Interviewer: Which surface does the binder cover on this target, the 5'-methylthioadenosine/S-adenosylhomocysteine nucleosidase of Psychromonas ingrahamii?

The target sequence is: MKIGIIGAMDEEVSILKAKLNNMETTIIAGCEFYQGELNGKQVILTKSGIGKVAAAVATTLLLERFNPGQVINTGSAGGYDTTLNVGDIVISTEVRFHDVDLTAFGYEIGQMAQLPAAFPADKNLIFAAQKAAETITHLKTIQGLICTGDIFMADPTKAEIARHNFPTMAACEMEAAAIAQVCYQFKVPFVIIRSLSDIAGKKSELSFEQYLPIAAKNASILVEEIINNLN

The starting minibinder, 88 residues long, is: GFSYFLSEDPTEEELQALYDAARQKAMIEEADDEKEAKIAKKIIIFNLKDKAPHLYTEEKIEKLENMSLEEFKEFLEALKEFVEEMSR

Modelled complex:
Amino acid sequence: MKIGIIGAMDEEVSILKAKLNNMETTIIAGCEFYQGELNGKQVILTKSGIGKVAAAVATTLLLERFNPGQVINTGSAGGYDTTLNVGDIVISTEVRFHDVDLTAFGYEIGQMAQLPAAFPADKNLIFAAQKAAETITHLKTIQGLICTGDIFMADPTKAEIARHNFPTMAACEMEAAAIAQVCYQFKVPFVIIRSLSDIAGKKSELSFEQYLPIAAKNASILVEEIINNLN
Amino acid sequence: GFSYFLSEDPTEEELQALYDAARQKAMIEEADDEKEAKIAKKIIIFNLKDKAPHLYTEEKIEKLENMSLEEFKEFLEALKEFVEEMSR
Repeated sequence: MKIGIIGAMDEEVSILKAKLNNMETTIIAGCEFYQGELNGKQVILTKSGIGKVAAAVATTLLLERFNPGQVINTGSAGGYDTTLNVGDIVISTEVRFHDVDLTAFGYEIGQMAQLPAAFPADKNLIFAAQKAAETITHLKTIQGLICTGDIFMADPTKAEIARHNFPTMAACEMEAAAIAQVCYQFKVPFVIIRSLSDIAGKKSELSFEQYLPIAAKNASILVEEIINNLN
Repeated sequence: GFSYFLSEDPTEEELQALYDAARQKAMIEEADDEKEAKIAKKIIIFNLKDKAPHLYTEEKIEKLENMSLEEFKEFLEALKEFVEEMSR
């Protein structure tokens, strides 16, 4: 069974890409797909680009053209859970949009019309991720809600609005719910693995660009261990 | 012993956060090069200030930033041991 792995940017995919054996590269509609073997497992690693639309296009092409049996999203996120440090990891239990508001029509905040309010991650993939995390003792992980919107959450006011709307949110980023929606529509199991590159609504001395490589590395370490233990 | 740490009574949450940050020393140890190790150091310093701002004043942060990578790793190990002792 093939495993699909999606990251948005070079930093988020480069570590796993470098570990692929017999790699073949395909570019479709500007999306990059790297087929190969990672520790004896067949994988398709996808660089989607940033944001919901780019992620949806790449995920649709991934599922339709390569037919993976399960999908793992790897990358970075802004932290909301106050127990988490930059560098720590969130394993999705479910994913929601934070920038959809159809409440005027009776939907929940974040719920797109005629779709579920939340996209649950696959229980077997969550279990595999948790078991993998237990073997990597220097990486703190939690399981939790990840929310998605086409906003880098640097503004404290916007960050607080999202916190009020989703008080249990562990992290936010810009692709996961789009990936989850496409997986839901294709009936393909998924899980989101995101390491914190920043704290939502809080500036740091270093920019997102400087912290991203470490966050991406930490997520990649966990994803590789998940893949080693799948089957 | 360490009156510097004892005179500022950390909460249980602060103790856990300090322990978690000290364990991130592994990000420095597993860095691929010196540039990555220095970024990991900056991340850890940010986490210490974010989680325990009363313990990590601007003066202390500047001292940590000026440490060599080896001195900073020694500091993190001492911090981990301190938190373990406070938890007994």

Designer: It covers a helix and neighbouring loops. The target's Val86, Ile199, Tyr211 and Ile214 offer a hydrophobic patch, bordered by exposed backbone and by Lys140, Lys202 and Lys217. The binder lays its first two helices across this surface. All structures and binding outcomes here are computed predictions, not laboratory measurements.

Interviewer: With that design as the parent, what comes of swapping its glutamate 36 to aspartate, isoleucine 39 to valine and asparagine 47 to isoleucine?

Designer: The mutant ranks far worse, and its placement is uncertain. In the parent, Glu36 pairs with target Lys217, Ile39 rests on target Tyr211 and Ile214, and Asn47 hydrogen-bonds to the backbone of target Val86. Shortening two side chains and removing an amide could undermine any of these.

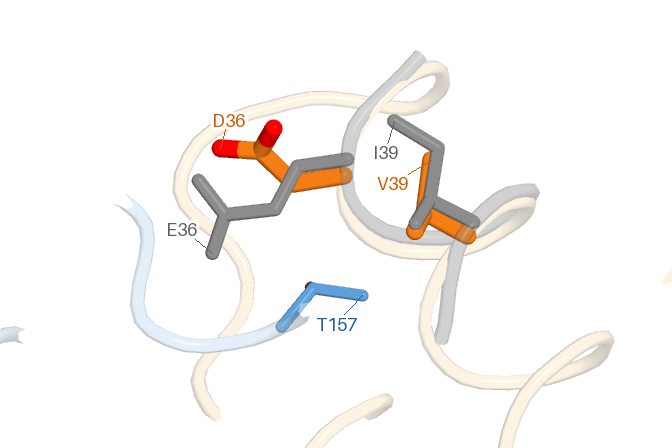
Isoleucine 39 to valine and glutamate 36 to aspartate, with the parent overlaid on the new pose, old side chains gray, new ones orange and target Thr157 blue. In every panel, a dashed line is a polar contact in that particular model; the text goes by what most predictions agree on, which may be fewer bonds.

Interviewer: What about alanine 21 to leucine, methionine 27 to threonine, aspartate 32 to glutamate and glutamate 36 to glutamine?

Designer: This is expected to be a much weaker binder. Leu21 gains contact with target Asn85 and Glu32 keeps the salt bridge to target Lys217, but neutral Gln36 offers that lysine only a hydrogen bond. Binder Gln24 also loses its bond to the target backbone. Either loss may contribute.

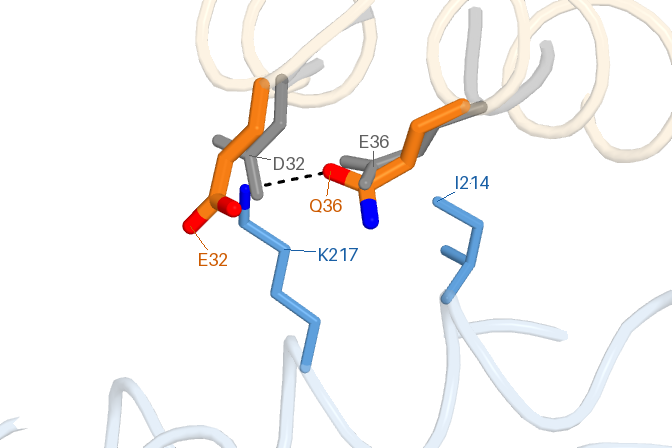
Glutamate 36 to glutamine and aspartate 32 to glutamate, with target Ile214 and Lys217.

Interviewer: And glutamine 24 to leucine alone?

Designer: It ranks about level, so the parent stays. Leucine cannot make glutamine's hydrogen bond to the backbone of target Val86. Meanwhile, binder Asp20 and Arg23 shift their bonds to target Asn85 and His138, which may compensate.

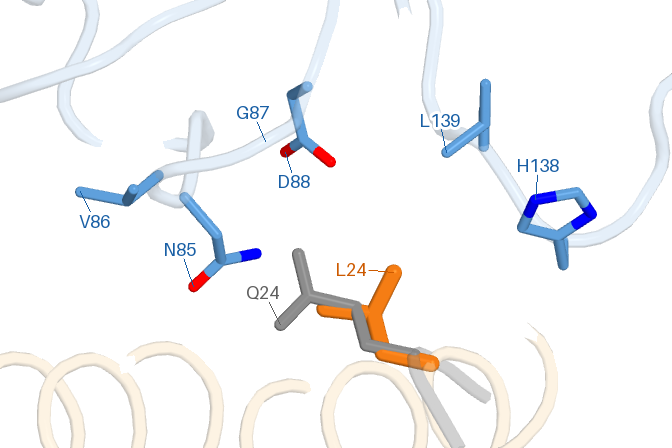
Glutamine 24 to leucine, with target Asn85, Val86, Gly87, Asp88, His138 and Leu139.

Interviewer: How do aspartate 9 to asparagine, leucine 18 to methionine, lysine 42 to leucine and methionine 86 to lysine fare?

Designer: Together they rank far worse, with no dependable binding arrangement. Of the original residues, only Lys42 steadily touches the target, at Leu206. The others might affect the binder's own fold, so the cause stays open.

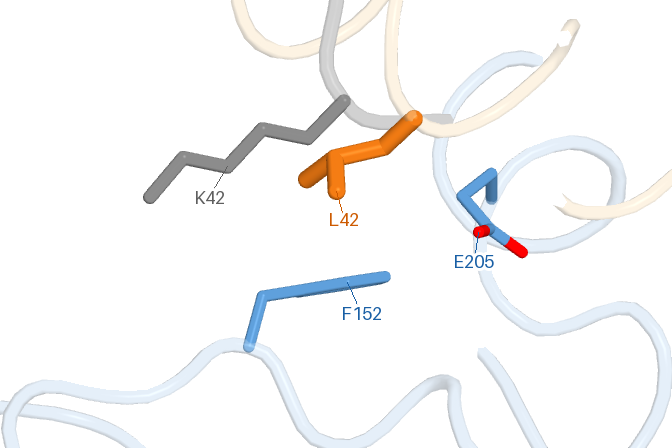
Lysine 42 to leucine, with the parent overlaid on the new pose and target Phe152 and Glu205 drawn.

Interviewer: Suppose we swap phenylalanine 46 to lysine, asparagine 47 to aspartate, aspartate 50 to glutamate and lysine 51 to arginine.

Designer: A much weaker binder is expected, and it cannot be placed reliably. The parent's Phe46 covers target Val86 and Ile199, while its Asn47 bonds to the target backbone. Charges at these positions are probably costly to shield from water.

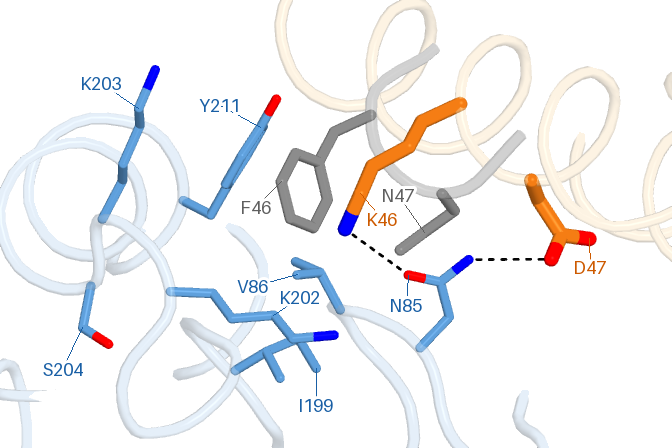
Phenylalanine 46 to lysine and asparagine 47 to aspartate, with target residues including Asn85, Val86, Ile199 and Tyr211.

Interviewer: What does glutamate 65 to arginine do?

Designer: It ranks far worse. Binder Glu65 lies on the third helix near target Glu205, so reversing its charge might seem to relieve repulsion. Yet the mutant has no trustworthy placement, which the contacts do not explain.

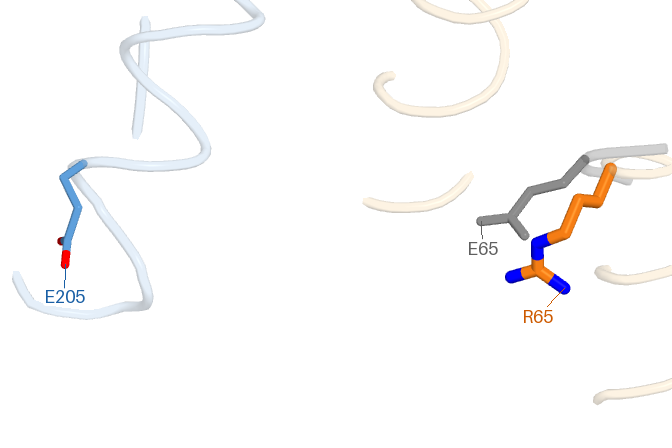
Glutamate 65 to arginine, with target Glu205.

Interviewer: How about glutamate 30 to asparagine, asparagine 47 to phenylalanine and aspartate 50 to glutamate?

Designer: That mutant ranks worse. Positions 30 and 50 keep their links to target Lys217 and Lys202. Phe47 still touches target Asn85 but cannot bond to the backbone of Val86, and binder Phe46 and Lys51 also lose contacts with that loop. This suggests the missing amide matters, though the swap is not isolated.

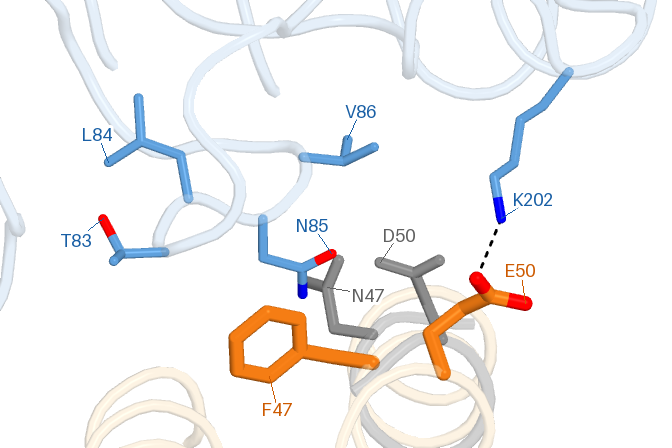
Asparagine 47 to phenylalanine and aspartate 50 to glutamate, with target Thr83, Leu84, Asn85, Val86 and Lys202.

Interviewer: And glutamate 36 to tyrosine, phenylalanine 46 to threonine, lysine 51 to leucine and glutamate 65 to arginine?

Designer: They rank far worse, leaving the binder's position unresolved. The swaps remove the charge that pairs with target Lys217, the ring covering target Val86 and the amine bonding to target Leu84. However, Arg65 causes a large drop alone, so this says little about the others.

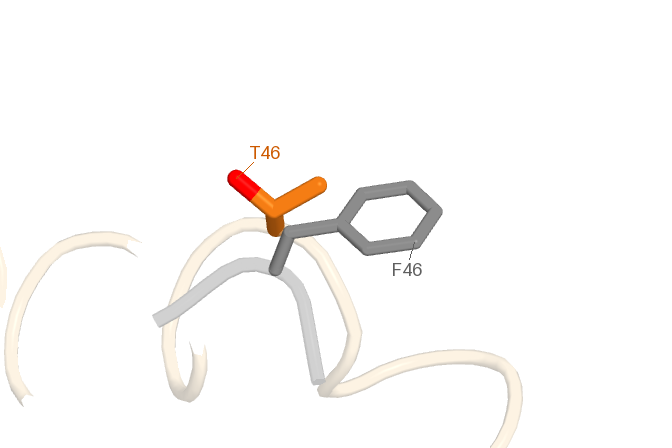
Phenylalanine 46 to threonine, with the parent overlaid on the new pose and no target residue near enough to draw.

Interviewer: What happens with lysine 51 to serine?

Designer: The ranking is essentially unchanged, and the parent is kept. Lys51 touches target Thr83 and bonds to the backbone of target Leu84, whereas the short serine only grazes target Asn85. The lysine's contacts therefore seem dispensable here.

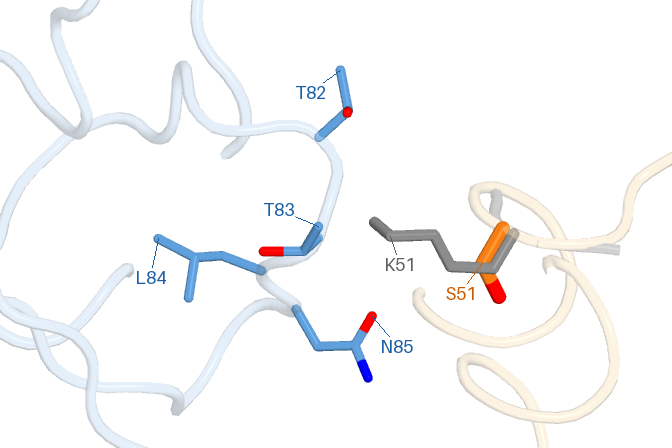
Lysine 51 to serine, with target Thr82, Thr83, Leu84 and Asn85.

Interviewer: Consider isoleucine 39 to alanine, isoleucine 44 to valine, phenylalanine 46 to lysine and asparagine 47 to aspartate.

Designer: This is expected to be a far weaker binder, with no clear docking position. Alanine offers less surface than Ile39 does to target Tyr211 and Ile214, and charges again replace the residues covering target Val86. The second helix plausibly loses its hydrophobic fit.

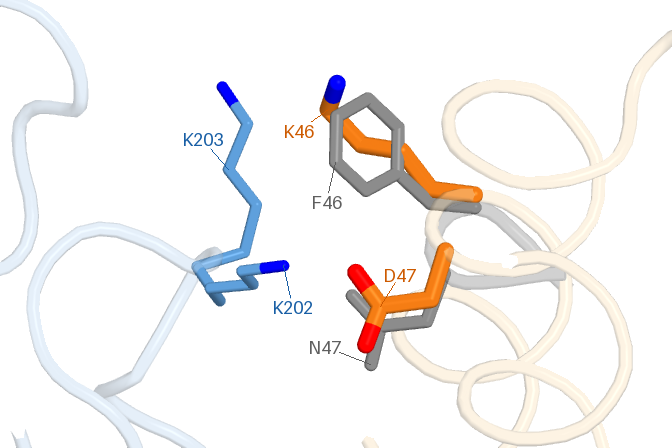
Phenylalanine 46 to lysine and asparagine 47 to aspartate, with the parent overlaid on the new pose and target Lys202 and Lys203 drawn.

Interviewer: What of arginine 23 to valine, glutamate 30 to tyrosine, phenylalanine 46 to lysine and aspartate 50 to tryptophan?

Designer: The mutant ranks far worse, and its contacts are too uncertain to read. The parent's Arg23 bonds to the backbone of target Thr137, and its Asp50 pairs with target Lys202. Losing those polar groups, losing the Phe46 ring or adding bulk could each be responsible.

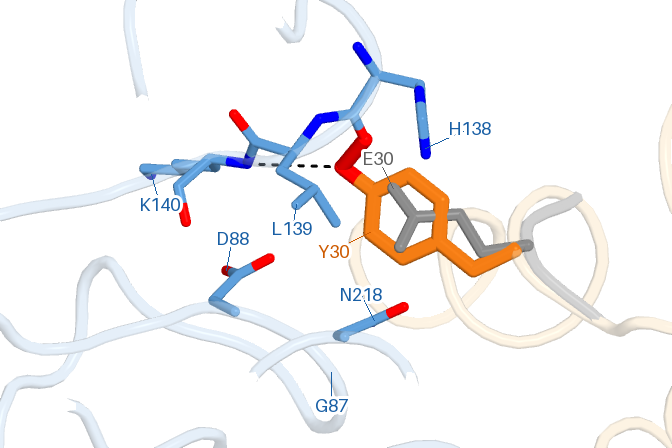
Glutamate 30 to tyrosine, with the parent overlaid on the new pose and target residues including His138, Lys140 and Asn218.

Interviewer: And glutamine 24 to threonine, alanine 26 to asparagine, lysine 42 to valine and phenylalanine 46 to methionine?

Designer: Much weaker binding is predicted. In the parent, Ala26 sits against target His138, Lys42 against target Leu206 and Phe46 against the hydrophobic patch. The mutant's contacts are unknown, so they offer no explanation.

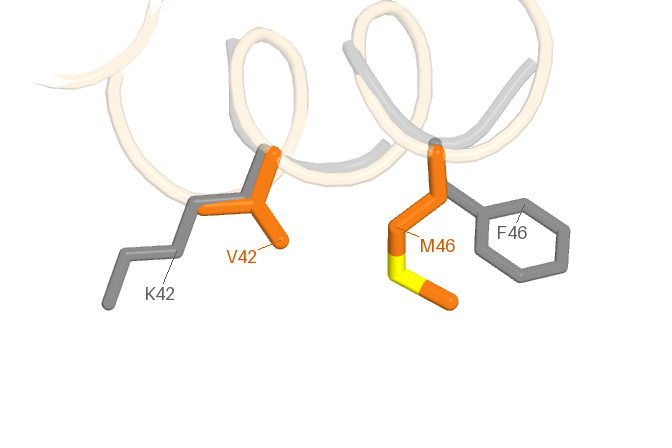
Phenylalanine 46 to methionine and lysine 42 to valine, with the parent overlaid on the new pose and no target residue within drawing range.

Interviewer: Where do aspartate 9 to asparagine, lysine 42 to alanine, isoleucine 43 to valine and glutamate 84 to lysine land?

Designer: They rank far worse, without a convincing fit. Binder Lys42 and Ile43 normally meet the target, the latter at Val86, Tyr211 and Ile214. The other swaps remove negative charges at positions lacking steady contact. Packing and charge effects cannot be separated here.

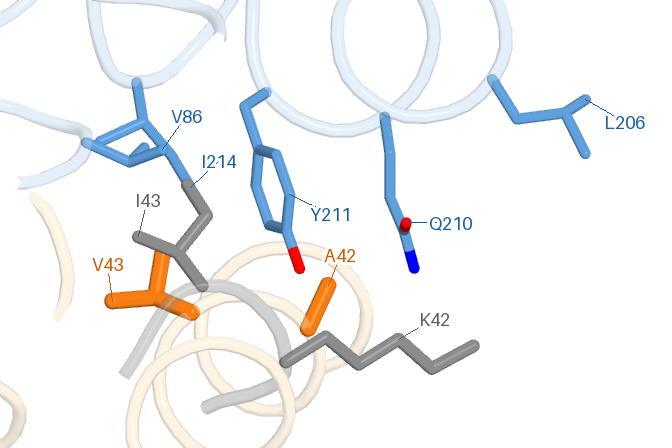
Isoleucine 43 to valine and lysine 42 to alanine, with target Val86, Leu206, Gln210, Tyr211 and Ile214.

Interviewer: What about lysine 42 to valine by itself?

Designer: It is expected to be a weaker binder. The side chain trades contact with target Leu206 for Tyr211. Valine branches close to the backbone and suits helices less well than lysine, which may outweigh the new packing.

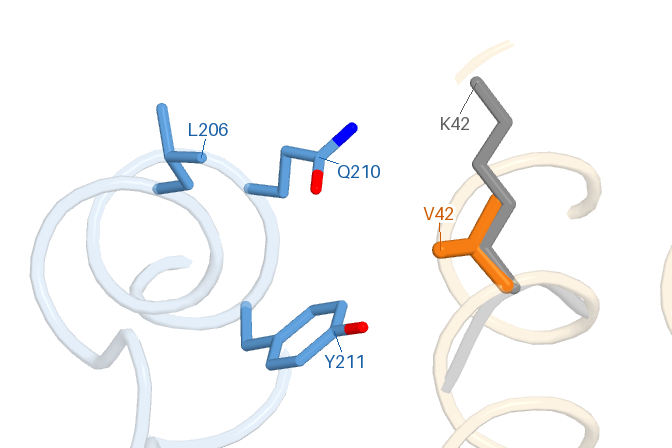
Lysine 42 to valine, with target Leu206, Gln210 and Tyr211.

Interviewer: And lysine 51 to histidine?

Designer: This ranks better and becomes the parent. Histidine gives up packing against target Thr83, keeps the bond to the backbone of target Leu84 and adds one to target Asn85. Binder Asp20 also bonds to Asn85, while binder Arg23 and Phe46 gain contact with target His138 and Tyr211. Since serine makes no difference, the gain may come from these additions more than from removing lysine.

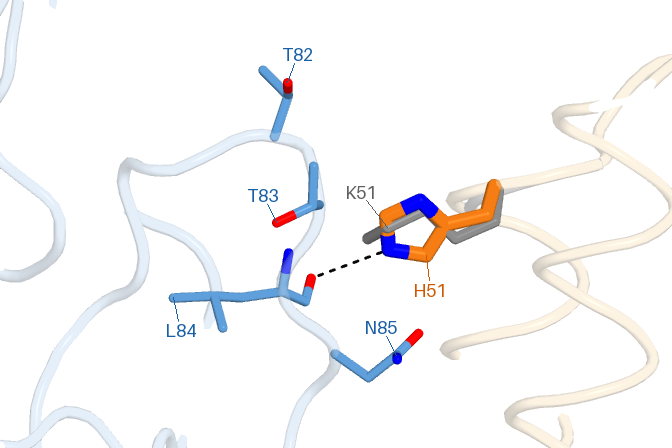
Lysine 51 to histidine, with target Thr82, Thr83, Leu84 and Asn85.

Interviewer: From that parent, what follows from isoleucine 43 to valine, histidine 51 to lysine and lysine 63 to alanine?

Designer: A slightly stronger binder is expected, and all three swaps carry forward. Val43 retains contact with target Val86, Tyr211 and Ile214, and binder Met27 and Ala40 now meet Ile214, perhaps because the smaller residue allows closer seating. The restored Lys51 lacks histidine's bond to target Asn85, and Ala63 makes no lasting contact. No single swap can take the credit.

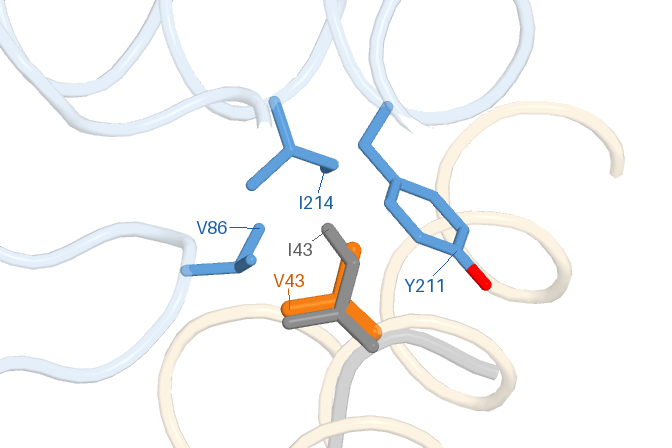
Isoleucine 43 to valine, with target Val86, Tyr211 and Ile214.

Interviewer: How do glutamate 30 to asparagine, glutamate 34 to proline and glutamate 58 to aspartate compare?

Designer: They rank about the same and are not kept. Asn30 loses the bond that this parent's Glu30 makes to target His138, but its backbone still bonds to target Lys217, which may explain the tolerance. Positions 34 and 58 have no steady target partner before or after.

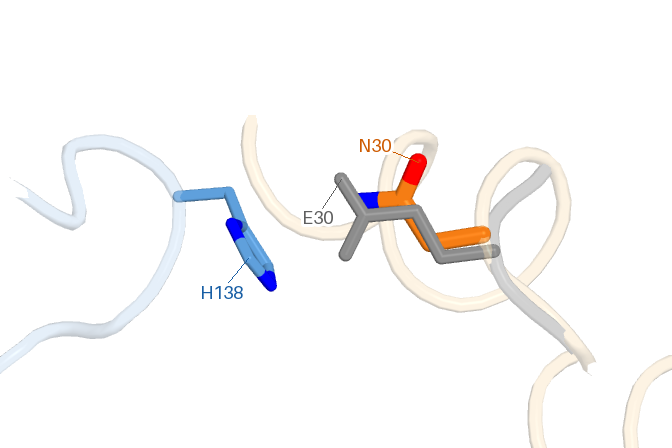
Glutamate 30 to asparagine, with target His138.

Interviewer: What about lysine 42 to alanine, lysine 49 to alanine, aspartate 50 to asparagine and glutamate 58 to aspartate?

Designer: The mutant ranks slightly better and becomes the parent. Asn50 replaces the salt bridge to target Lys202 with a hydrogen bond. Position 42 only brushes the target either way, and 49 and 58 make no steady contact. Binder Lys51 gains bonds to target Asn85 and the Thr82 backbone, possibly offsetting the lost pairing of binder Asp20 with target Lys140. Which swap helps is unresolved.

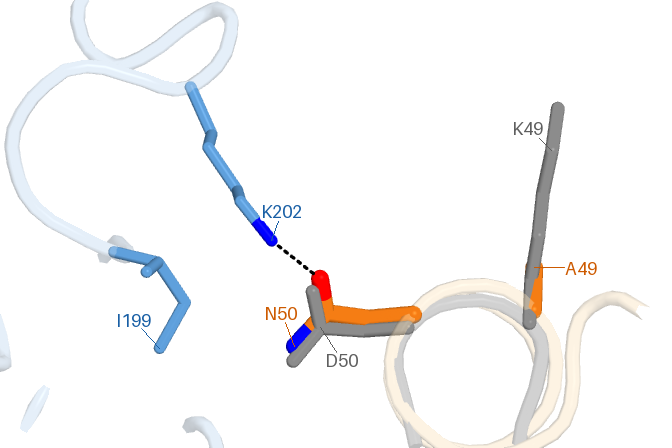
Aspartate 50 to asparagine and lysine 49 to alanine, with target Ile199 and Lys202.

Interviewer: Which design ranks best overall?

Designer: That one, which ranks far better than the start and has a confidently predicted interface. It carries Ala42, Val43, Ala49, Asn50, Asp58 and Ala63, with position 51 back at lysine.

Its sequence is: GFSYFLSEDPTEEELQALYDAARQKAMIEEADDEKEAKIAKAVIIFNLANKAPHLYTDEKIEALENMSLEEFKEFLEALKEFVEEMSR

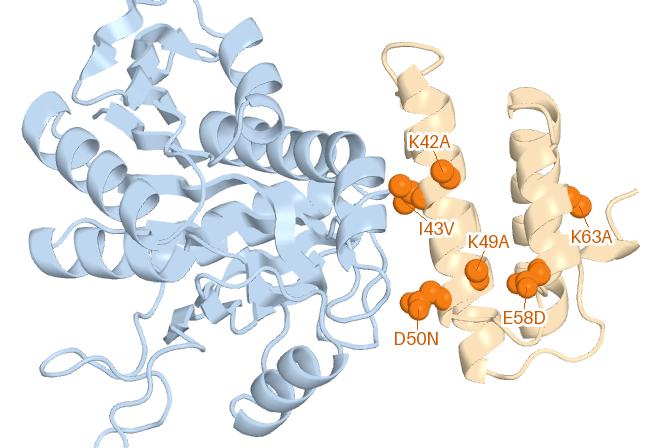
The final complex, with the target pale blue, the binder pale orange and side chains that differ from the start as orange spheres.

Interviewer: So what does this target want from a binder?

Designer: The predictions favor a hydrophobic face on the second helix: Ile39, valine or isoleucine at 43, and Phe46, together covering target Val86, Ile199, Tyr211 and Ile214. Around it, they favor binder Asn47 bonding to the backbone of target Val86, lysine or histidine at 51 reaching the same loop, and a polar partner at 50 for target Lys202. Acidic residues at binder positions 32 and 36 meet target Lys217, while binder Arg23 and Ala26 hold the loop around target His138.

They disfavor valine at 42 and arginine at 65, each on its own. Every mutant replacing the binder's Glu36, Ile39, Phe46 or Asn47 also ranks worse, so the predictions favor keeping these, although that evidence comes entirely from combined swaps.